The starting design is a nanobody modelled against a CDI immunity protein domain-containing protein from Pseudobutyrivibrio, possibly just one domain of it. Every structure and binding outcome here comes from computer prediction, with nothing measured.

Target sequence: MDLLQELLFLVFQVDGKLDTTAMLRLADNKAAGIEGITCSYNPDDEDYRDGYVTIDYWLGIEDETQYIEKEKFYNALSKLCDKHLEINPEDGEKIRKYLYKIKNDLKI

Starting design: QVQLVESGGGLVQPRGSLRLSCAASGFTLDSYIVSWYRQAPGKEREMVSTILTLSGVTNYSDSVKGRFTISRDNAKNTVYLHMNSLKPEDTAVYYCNARKKGLNPWGQGTQVTVSS

Structure prediction before any mutation:
């Protein structure tokens, strides 16, 4: 599994299923994450870069920043959501709503 | 019963080698951030190495870089710390920690003693 997929897995999953609270935070233009890993596209963030989603991660030794093109980020997040919906189709309306808001915020 | 168990510690001569194991039971280490920490007497616990268990991305403290290697065996649900070129200052209790959202288990620790 590549680094982007793992970072998204860490930020957007809890107890083996999609963390819809983390998705709500992104849809509300807030940072989502765990200790040491933060995902955001909020323009007020220090490392904001237009056209990108930022994943900052610190594994206890060095700070790292990944700048992910907004379409690539959205496609990866959508794929994670699709896997969740294969098992939990009842979440479809809520997840689709959050994805729509995120897509609009990313202007894609 | 979520549990991490460290093993492989012991007494070793300077410039010797040891392999520490951190075995998980009751859960799968995939998708965890797994770290080795160590604590010498009278010192604060310090991070030694970290691995992202799915991508295999690793980080090392400067004090162990080039001497220690963190690795994972998915089939055995275990993370390893391969310690080479050991020095007396590596003497410590070594702890394994695994974390993800909502979970942060720690092991009980394993003693490593490098004779001076």
């Amino acid at each position: 599994m590549d680094l982007l997929q793992e970072l998204l897995f860490l930020v957007f999953q809890v107890d083996g299923k999609l963390d819809t609270t983390a998705m709500l935070r992104l849809a509300d233009n807030k940072a989502a994450g765990i200790e040491g890993i933060t995902c955001s596209y909020n323009p007020d963030d220090e490392d904001y870069r237009d056209g990108y989603v930022t994943i900052d991660y610190w594994l206890g030794i060095e700070d790292e920043t990944q700048y992910i093109e907004k379409e690539k980020f959205y496609n990866a997040l959508s794929k994670l959501c699709d896997k969740h919906l294969e098992i939990n189709p009842e979440d479809g309306e809520k997840i689709r709503k959050y994805l729509y808001k995120i897509k609009n915020d990313l202007k894609i | 019963q979520v549990q991490l168990v460290e093993s492989g510690g012991g007494l070793v001569q300077p410039r010797g080698s040891l392999r520490l194991s951190c075995a998980a039971s009751g859960f799968t280490l995939d998708s965890y951030i797994v770290s080795w920490y160590r604590q010498a007497p009278g010192k604060e616990r310090e991070m030694v190495s970290t691995i992202l268990t799915l991508s295999g991305v690793t980080n090392y403290s400067d004090s162990v870089k080039g001497r220690f290697t963190i690795s994972r065996d998915n089939a055995k649900n275990t993370v390893y710390l391969h310690m080479n070129s050991l020095k007396p200052e590596d003497t410590a209790v070594y702890y394994c920690n695994a974390r993800k959202k909502g979970l942060n288990p720690w092991g009980q620790g394993t003693q490593v003693t490098v004779s001076s």

Numbering runs sequentially along each chain, without an antibody scheme. The binder's CDR2 lies against the target's first helix, where T53, L54 and S55 hydrogen-bond through their backbones to target E6. Binder M47, T50, L52 and N59 meet the target loop that includes L59, and I33 in CDR1 rests against target L10 and I37. From CDR3, K101 forms a salt bridge with target D19. Each design is made from, and compared with, the best so far, called the incumbent.

Q: Binder L52 rests against target E6 and L59, while R99 grazes target E35 and W58. Is predicted binding better after L52A+R99Q, or not?

A: Not. It's far worse, and no reliable pose emerges. Alanine removes most of a hydrophobic side chain and glutamine removes a charge, so either could be responsible.

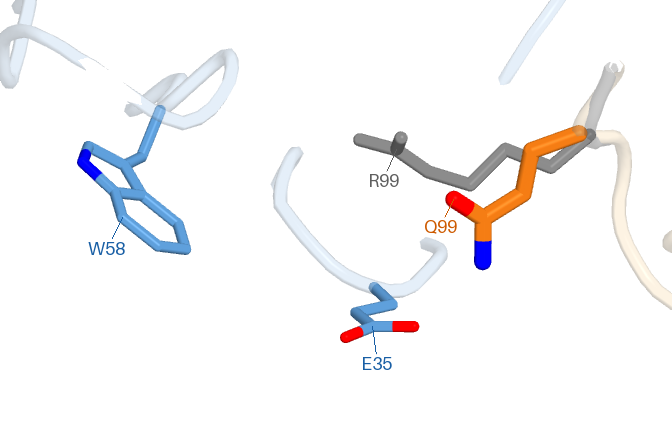
R99Q laid onto the earlier design's pose near target E35 and W58, with the old side chain gray, the new one orange and target residues blue. In every panel, a dashed line is a polar contact in that particular model; only those that persist from model to model count as bonds in the text.

Q: Binder G102, in CDR3, has no steady contact with the target. Assume G102R is introduced. Is binding predicted to drop?

A: Yes, it's predicted to drop sharply, with no convincing placement on the target. The contacts don't explain this, though the loop as it stands may need glycine's flexibility.

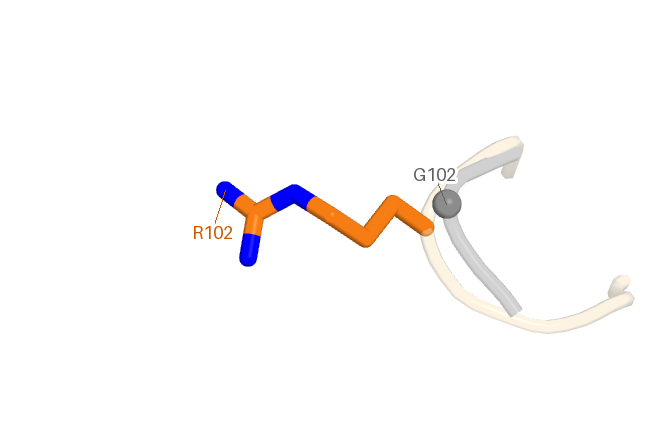
G102R laid onto the earlier design's pose, with no target residue close enough to draw.

Q: Binder K100, also in CDR3, only brushes target L10. Is the K100G design predicted to bind more tightly than the incumbent?

A: Yes, it's predicted to bind more tightly, and it becomes the incumbent. G100 grazes target I34, binder K101 adds close packing with target D19, and binder N59 loses target L59. Dropping a long, little-used side chain may let CDR3 settle more comfortably.

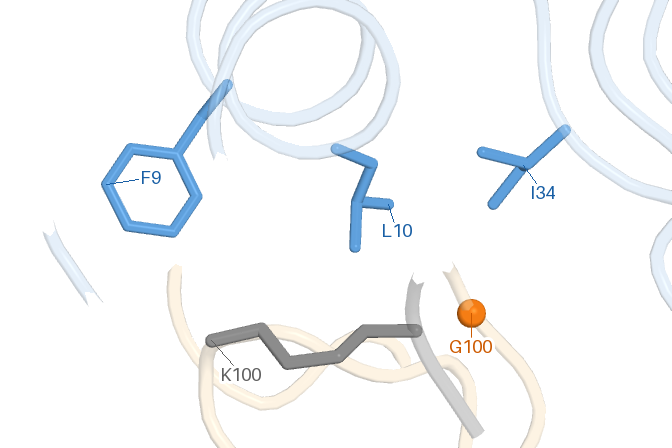
K100G with target F9, L10 and I34.

Q: Binder S31 skims target F9, L10 and D15. K101 lies along target V11, V14 and I34, hydrogen-bonding to V11's backbone and pairing with D19. If S31M+K101Y were built, would it be expected to beat the incumbent?

A: Probably not; it would fall far short, and its pose is unresolved. Tyrosine cannot form lysine's salt bridge, a plausible cost, but methionine's added bulk may also matter.

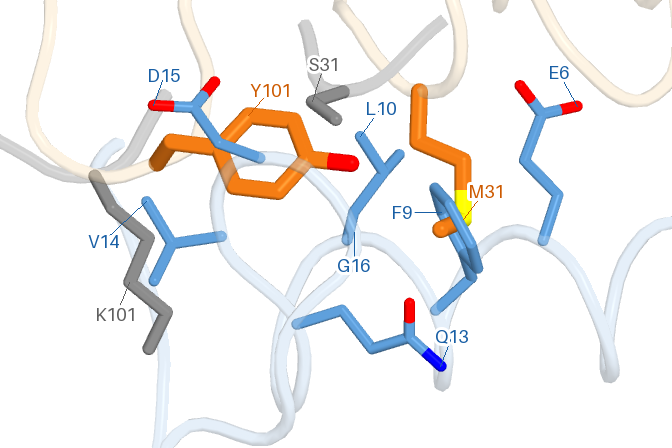
S31M+K101Y laid onto the earlier design's pose, near target F9, L10, V14 and D15.

Q: Binder L54 nestles against target M1, E6 and F9, with a backbone hydrogen bond to E6. Would L54F outcompete the incumbent in the model?

A: No, plausibly it would lose by a wide margin. No dependable pose is found. Phenylalanine is hydrophobic too, so the likely trouble is fitting a large, rigid ring against the helix.

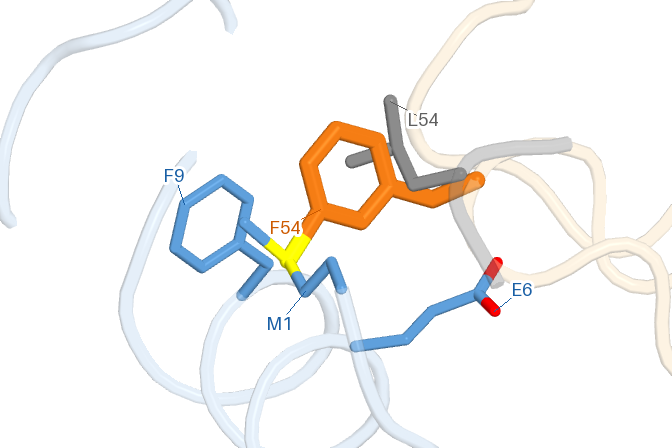
L54F with target M1, E6 and F9.

Q: Binder D30 lightly touches target F9 and L10, and V57 sits against target L3. Is predicted binding better after D30S+V57T, or not?

A: Better, yes, and both mutations carry forward. S30 grazes the same residues plus target E6, while T57, similar in shape to valine, keeps the L3 contact. Removing a negative charge near E6 may help, but the contacts change little and neither mutation is tested alone.

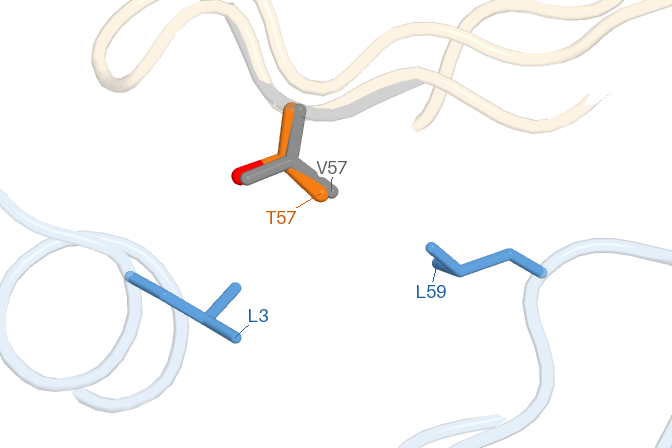
V57T with target L3 and L59.

Q: Binder L52 spans target E6 and L59, while L54 contacts target M1, F9 and E6, bonding to E6 through its backbone. Assume L52V+L54I is introduced. Is binding predicted to drop?

A: Yes, it's predicted to drop. V52 trades target L59 for L10, and I54 keeps only M1 and F9. Binder positions 53 and 54 lose their backbone bonds to target E6, although T57 gains a hydrogen bond to it. Side chains that branch close to the backbone may shift CDR2 out of alignment.

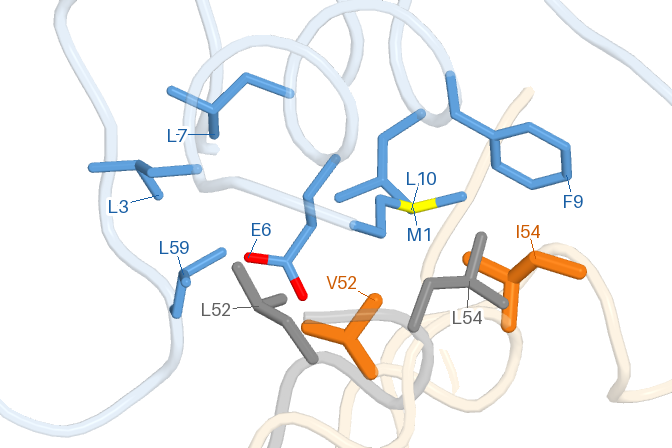
L52V+L54I with target M1, E6, F9, L10 and L59.

Q: Binder G56 just reaches target E6. K101 pairs with target D19 and hydrogen-bonds to the backbones of target V11 and G33. Is G56Y+K101R predicted to bind more tightly than the incumbent?

A: No; predicted binding is much weaker, with no trustworthy pose. Arginine keeps the charge, but its broad tip may not fit where lysine's does. Alternatively, tyrosine may distort CDR2.

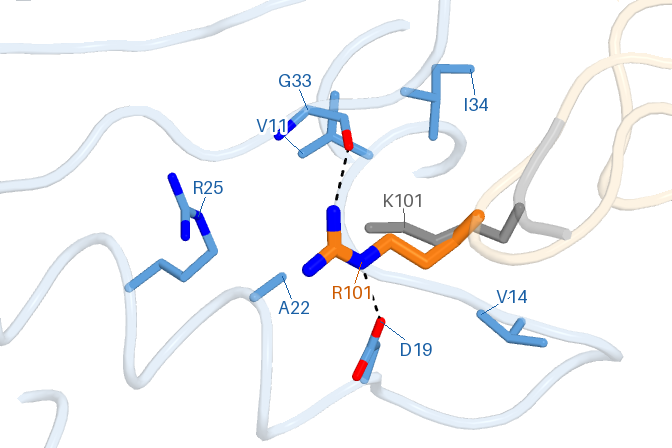
K101R with target V11, V14, D19, G33 and I34.

Q: Neither G102 nor L103 of the binder touches the target steadily. If G102R+L103D were built, would it be expected to beat the incumbent?

A: Most likely, yes, and it takes over as incumbent. R102 lies against target V14 and forms a salt bridge with D15, while binder R99 gains packing against target E35. D103 makes no steady contact. Since G102R alone fares badly in the starting design, arginine's value apparently depends on context, perhaps L103D or the earlier K100G.

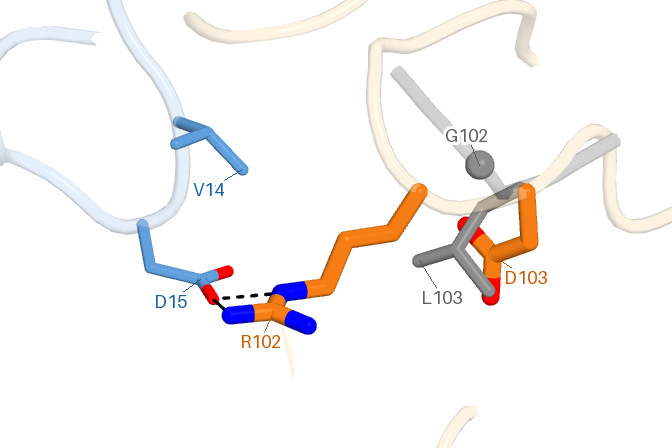
G102R+L103D with target V14 and D15.

Q: Binder T53 makes a backbone hydrogen bond to target E6, which G56 grazes. Would T53S+G56A outcompete the incumbent in the model?

A: No, plausibly it would lose. S53 keeps the bond and adds contact with target F9, and A56 still grazes E6. Binder I33 and L52 pick up target L10, but binder N59 loses target I61 and R99 loses its packing against target E35. These mixed changes offer no clear explanation.

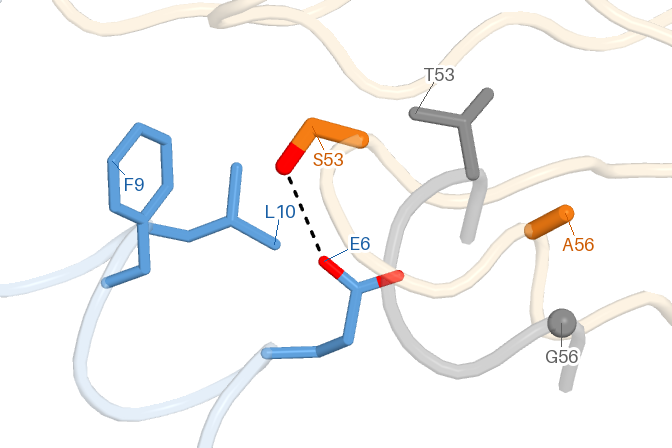
T53S+G56A with target E6, F9 and L10.

Q: Binder K101 runs past target V11, V14 and I34, with its charged tip held by D19 and the backbones of V11 and G33. Is predicted binding better after K101H, or not?

A: Not. It's worse. H101 keeps the packing and hydrogen-bonds to the backbones of target L10, V11 and Q13, but the G33 bond goes and the D19 salt bridge becomes an ordinary hydrogen bond. Histidine is shorter and mostly uncharged, which suggests that lysine's reach and charge both count.

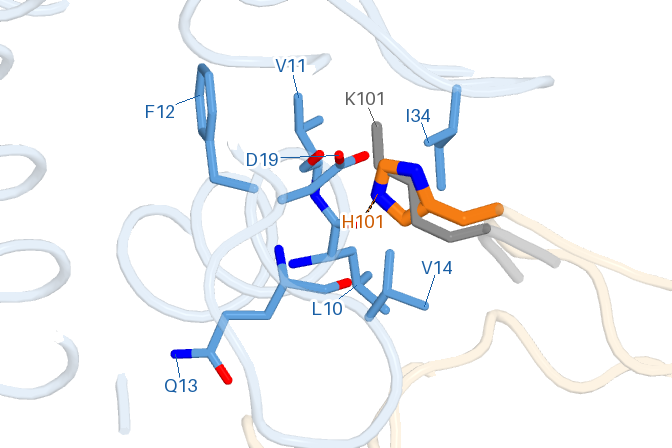
K101H with target L10, V11, Q13, V14, D19 and I34.

Q: Binder L52 touches target E6 and L59, and N104 hydrogen-bonds to target E35. Assume L52V+N104T is introduced. Is binding predicted to drop?

A: Yes, it's predicted to drop steeply. V52 only skims E6, and T104 has no steady contact. Binder T53 loses its bond to E6, and I33 swaps target I34 and I37 for L10. Both new side chains may be too short for their jobs.

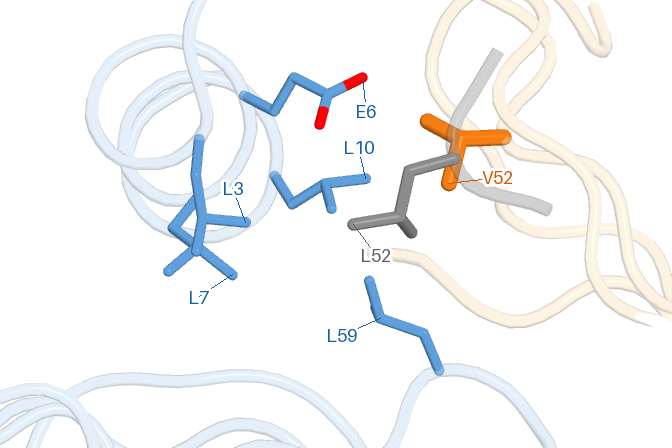
L52V with target L3, E6, L7, L10 and L59.

Q: Binder Y32 brushes target L10. R99 lies against target E35 and W58 and hydrogen-bonds to both backbones. Is Y32L+R99N predicted to bind more tightly than the incumbent?

A: No; predicted binding is far weaker. L32 grazes target E6 and L10, N99 keeps only the bond to E35's backbone, and binder N104 loses its own E35 bond. Asparagine probably lacks the reach to bridge E35 and W58, though Y32L may share the blame.

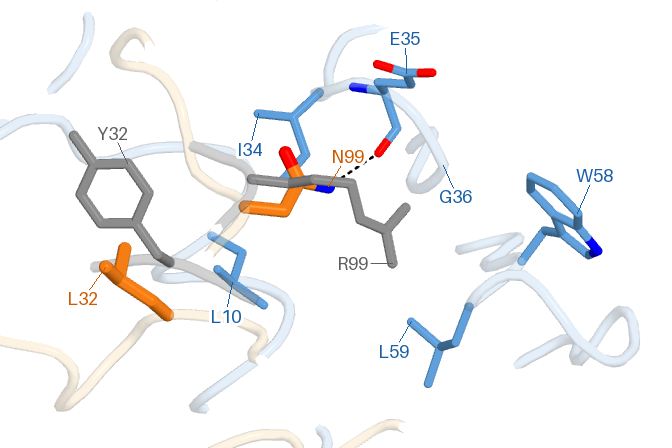
Y32L+R99N with target L10, E35 and W58.

Q: Binder L52 fills the space between target E6 and L59. If L52V were built on its own, would it be expected to beat the incumbent?

A: Probably not; it would fall far short. V52 touches E6 and L10 but misses L59, and binder I33 leaves target I34 and I37 for L10. As in the other L52V designs, binder T53 loses its bond to E6. Valine alone is enough for these changes, suggesting that leucine's length helps position the surrounding loops.

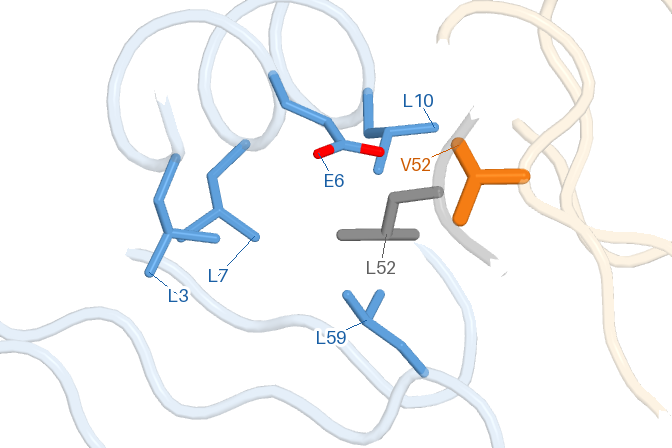
L52V alone, with target E6, L10 and L59.

Q: Binder T53 bonds through its backbone to target E6, and R99 grips target E35 and W58. Would T53S+R99I outcompete the incumbent in the model?

A: No, plausibly it would lose heavily, and no credible pose appears. Isoleucine's side chain cannot donate hydrogen bonds as arginine's does. The earlier T53S design keeps its pose, which casts suspicion on R99I without isolating it.

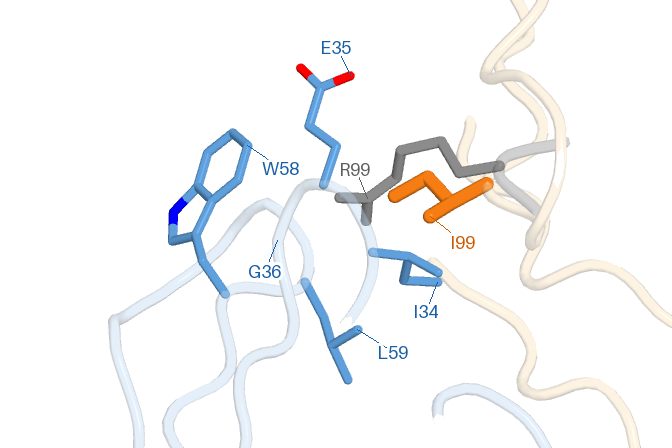
R99I with target I34, E35, G36, W58 and L59.

Q: Binder L52 makes its contacts with target E6 and L59. Is predicted binding better after L52Y, or not?

A: Not. It's much worse. Y52 reaches target L3, E6, L7, L10, Y57 and L59 and hydrogen-bonds to W58's backbone. However, binder T50 loses its bond to target L59, N59 loses target I61, and I33 trades target I34 for L10. The ring seems to win contacts by displacing its neighbours. With valine also faring poorly, this spot appears to favor leucine's size.

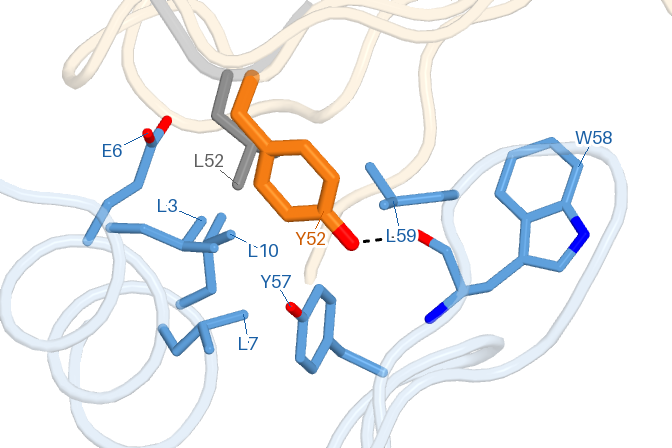
L52Y with target L3, E6, L7, L10, Y57, W58 and L59.

Q: In CDR1, binder S31 skims target F9 and L10, while I33 rests against target I34 and I37. Assume S31R+I33F is introduced. Is binding predicted to drop?

A: Yes, a large drop is predicted. R31 touches target D15 without forming a salt bridge, and F33 keeps both isoleucine contacts. Binder R99 loses its bond to target E35's backbone. Extra bulk may crowd CDR3, but the contacts explain little of so large a fall.

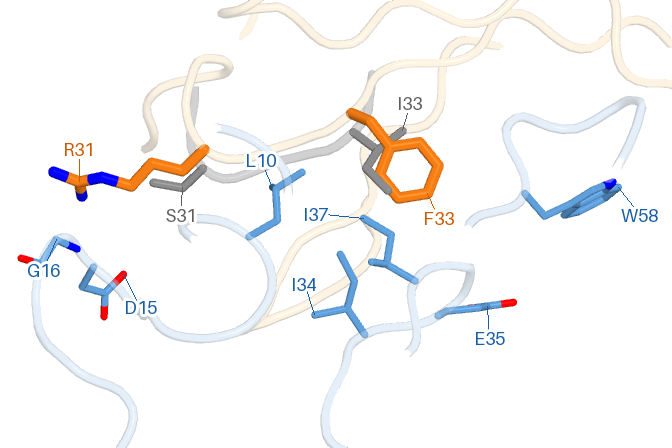
S31R+I33F with target L10, D15, I34, E35 and I37.

Q: Binder R99 bonds to the backbones of target E35 and W58, while R102 covers target V14 and pairs with D15. Is R99L+R102Y predicted to bind more tightly than the incumbent?

A: No; predicted binding is much weaker. L99 merely leans against E35, Y102 keeps only V14, and binder N104 loses its E35 bond. Removing both positive charges and their polar contacts probably suits this acidic surface poorly, though each mutation's share is unknown.

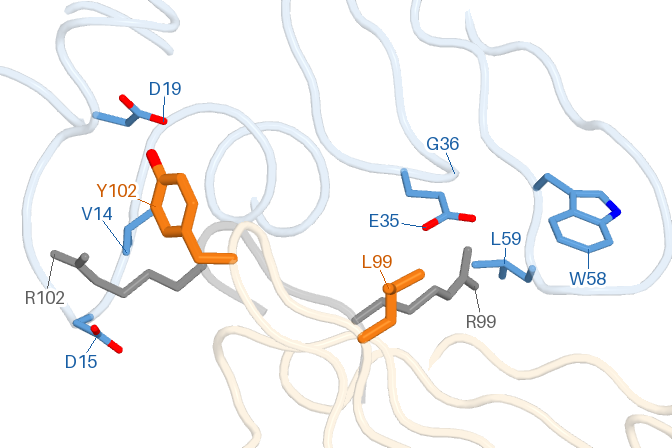
R99L+R102Y with target V14, D15, E35 and W58.

Q: Binder S55 touches target D2 and hydrogen-bonds to E6 through both backbone and side chain. N104 bonds to target E35. If S55N+N104F were built, would it be expected to beat the incumbent?

A: Probably not; it would fall far short. N55 only grazes E6, F104 finds no steady partner, and binder T57 loses target L3. Binder Y32 gains a hydrogen bond to target D15, which apparently cannot offset losses at both E6 and E35.

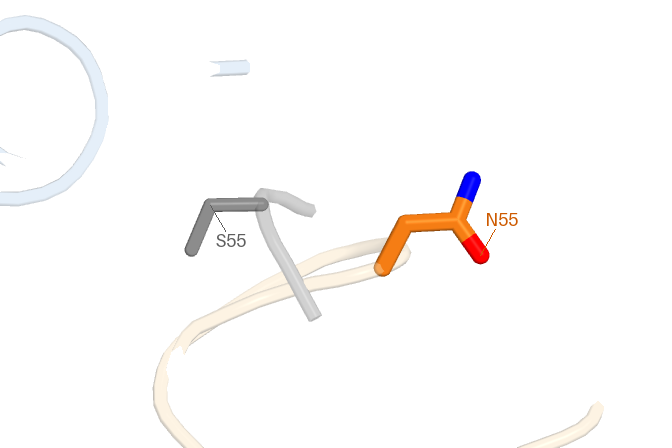
S55N, with the old binder laid onto the new pose and no target residue close enough to draw.

The best design overall carries D30S+V57T+K100G+G102R+L103D. It is predicted to bind far better than the starting design, with moderate confidence in the modelled interface.

Final design: QVQLVESGGGLVQPRGSLRLSCAASGFTLSSYIVSWYRQAPGKEREMVSTILTLSGTTNYSDSVKGRFTISRDNAKNTVYLHMNSLKPEDTAVYYCNARGKRDNPWGQGTQVTVSS

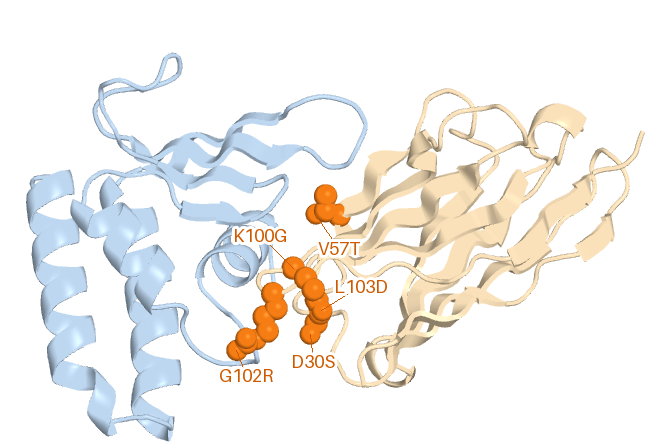
The whole final complex, with the target pale blue, the binder pale orange and side chains that differ from the start as orange spheres.

Along the target's first helix, the predictions favor a closely fitted CDR2, with binder T53, L54 and S55 hydrogen-bonding to target E6. Binder positions 52 and 54 do best with leucine: valine at 52 seems too short, and an aromatic ring at either seems too bulky. Binder T50 and N59 hold target L59 and I61, while I33 offers a hydrophobic side chain to target I34 and I37.

In CDR3, the predictions favor long, positively charged side chains with specific partners: K101 for target D19 and nearby backbone, R99 for the backbones of target E35 and W58, and R102 for target D15. Binder N104 adds a polar contact with target E35. The evidence for R99 and N104 comes from paired mutations, and R102 succeeds only in a design that also has G100 and D103.

Small side chains are favored where contact is light, as with glycine at binder position 100 and perhaps serine at 30. The predictions argue against giving up the bonds to target E6, neutralizing the binder's charged anchors, or adding bulk that gains contacts at its neighbours' expense.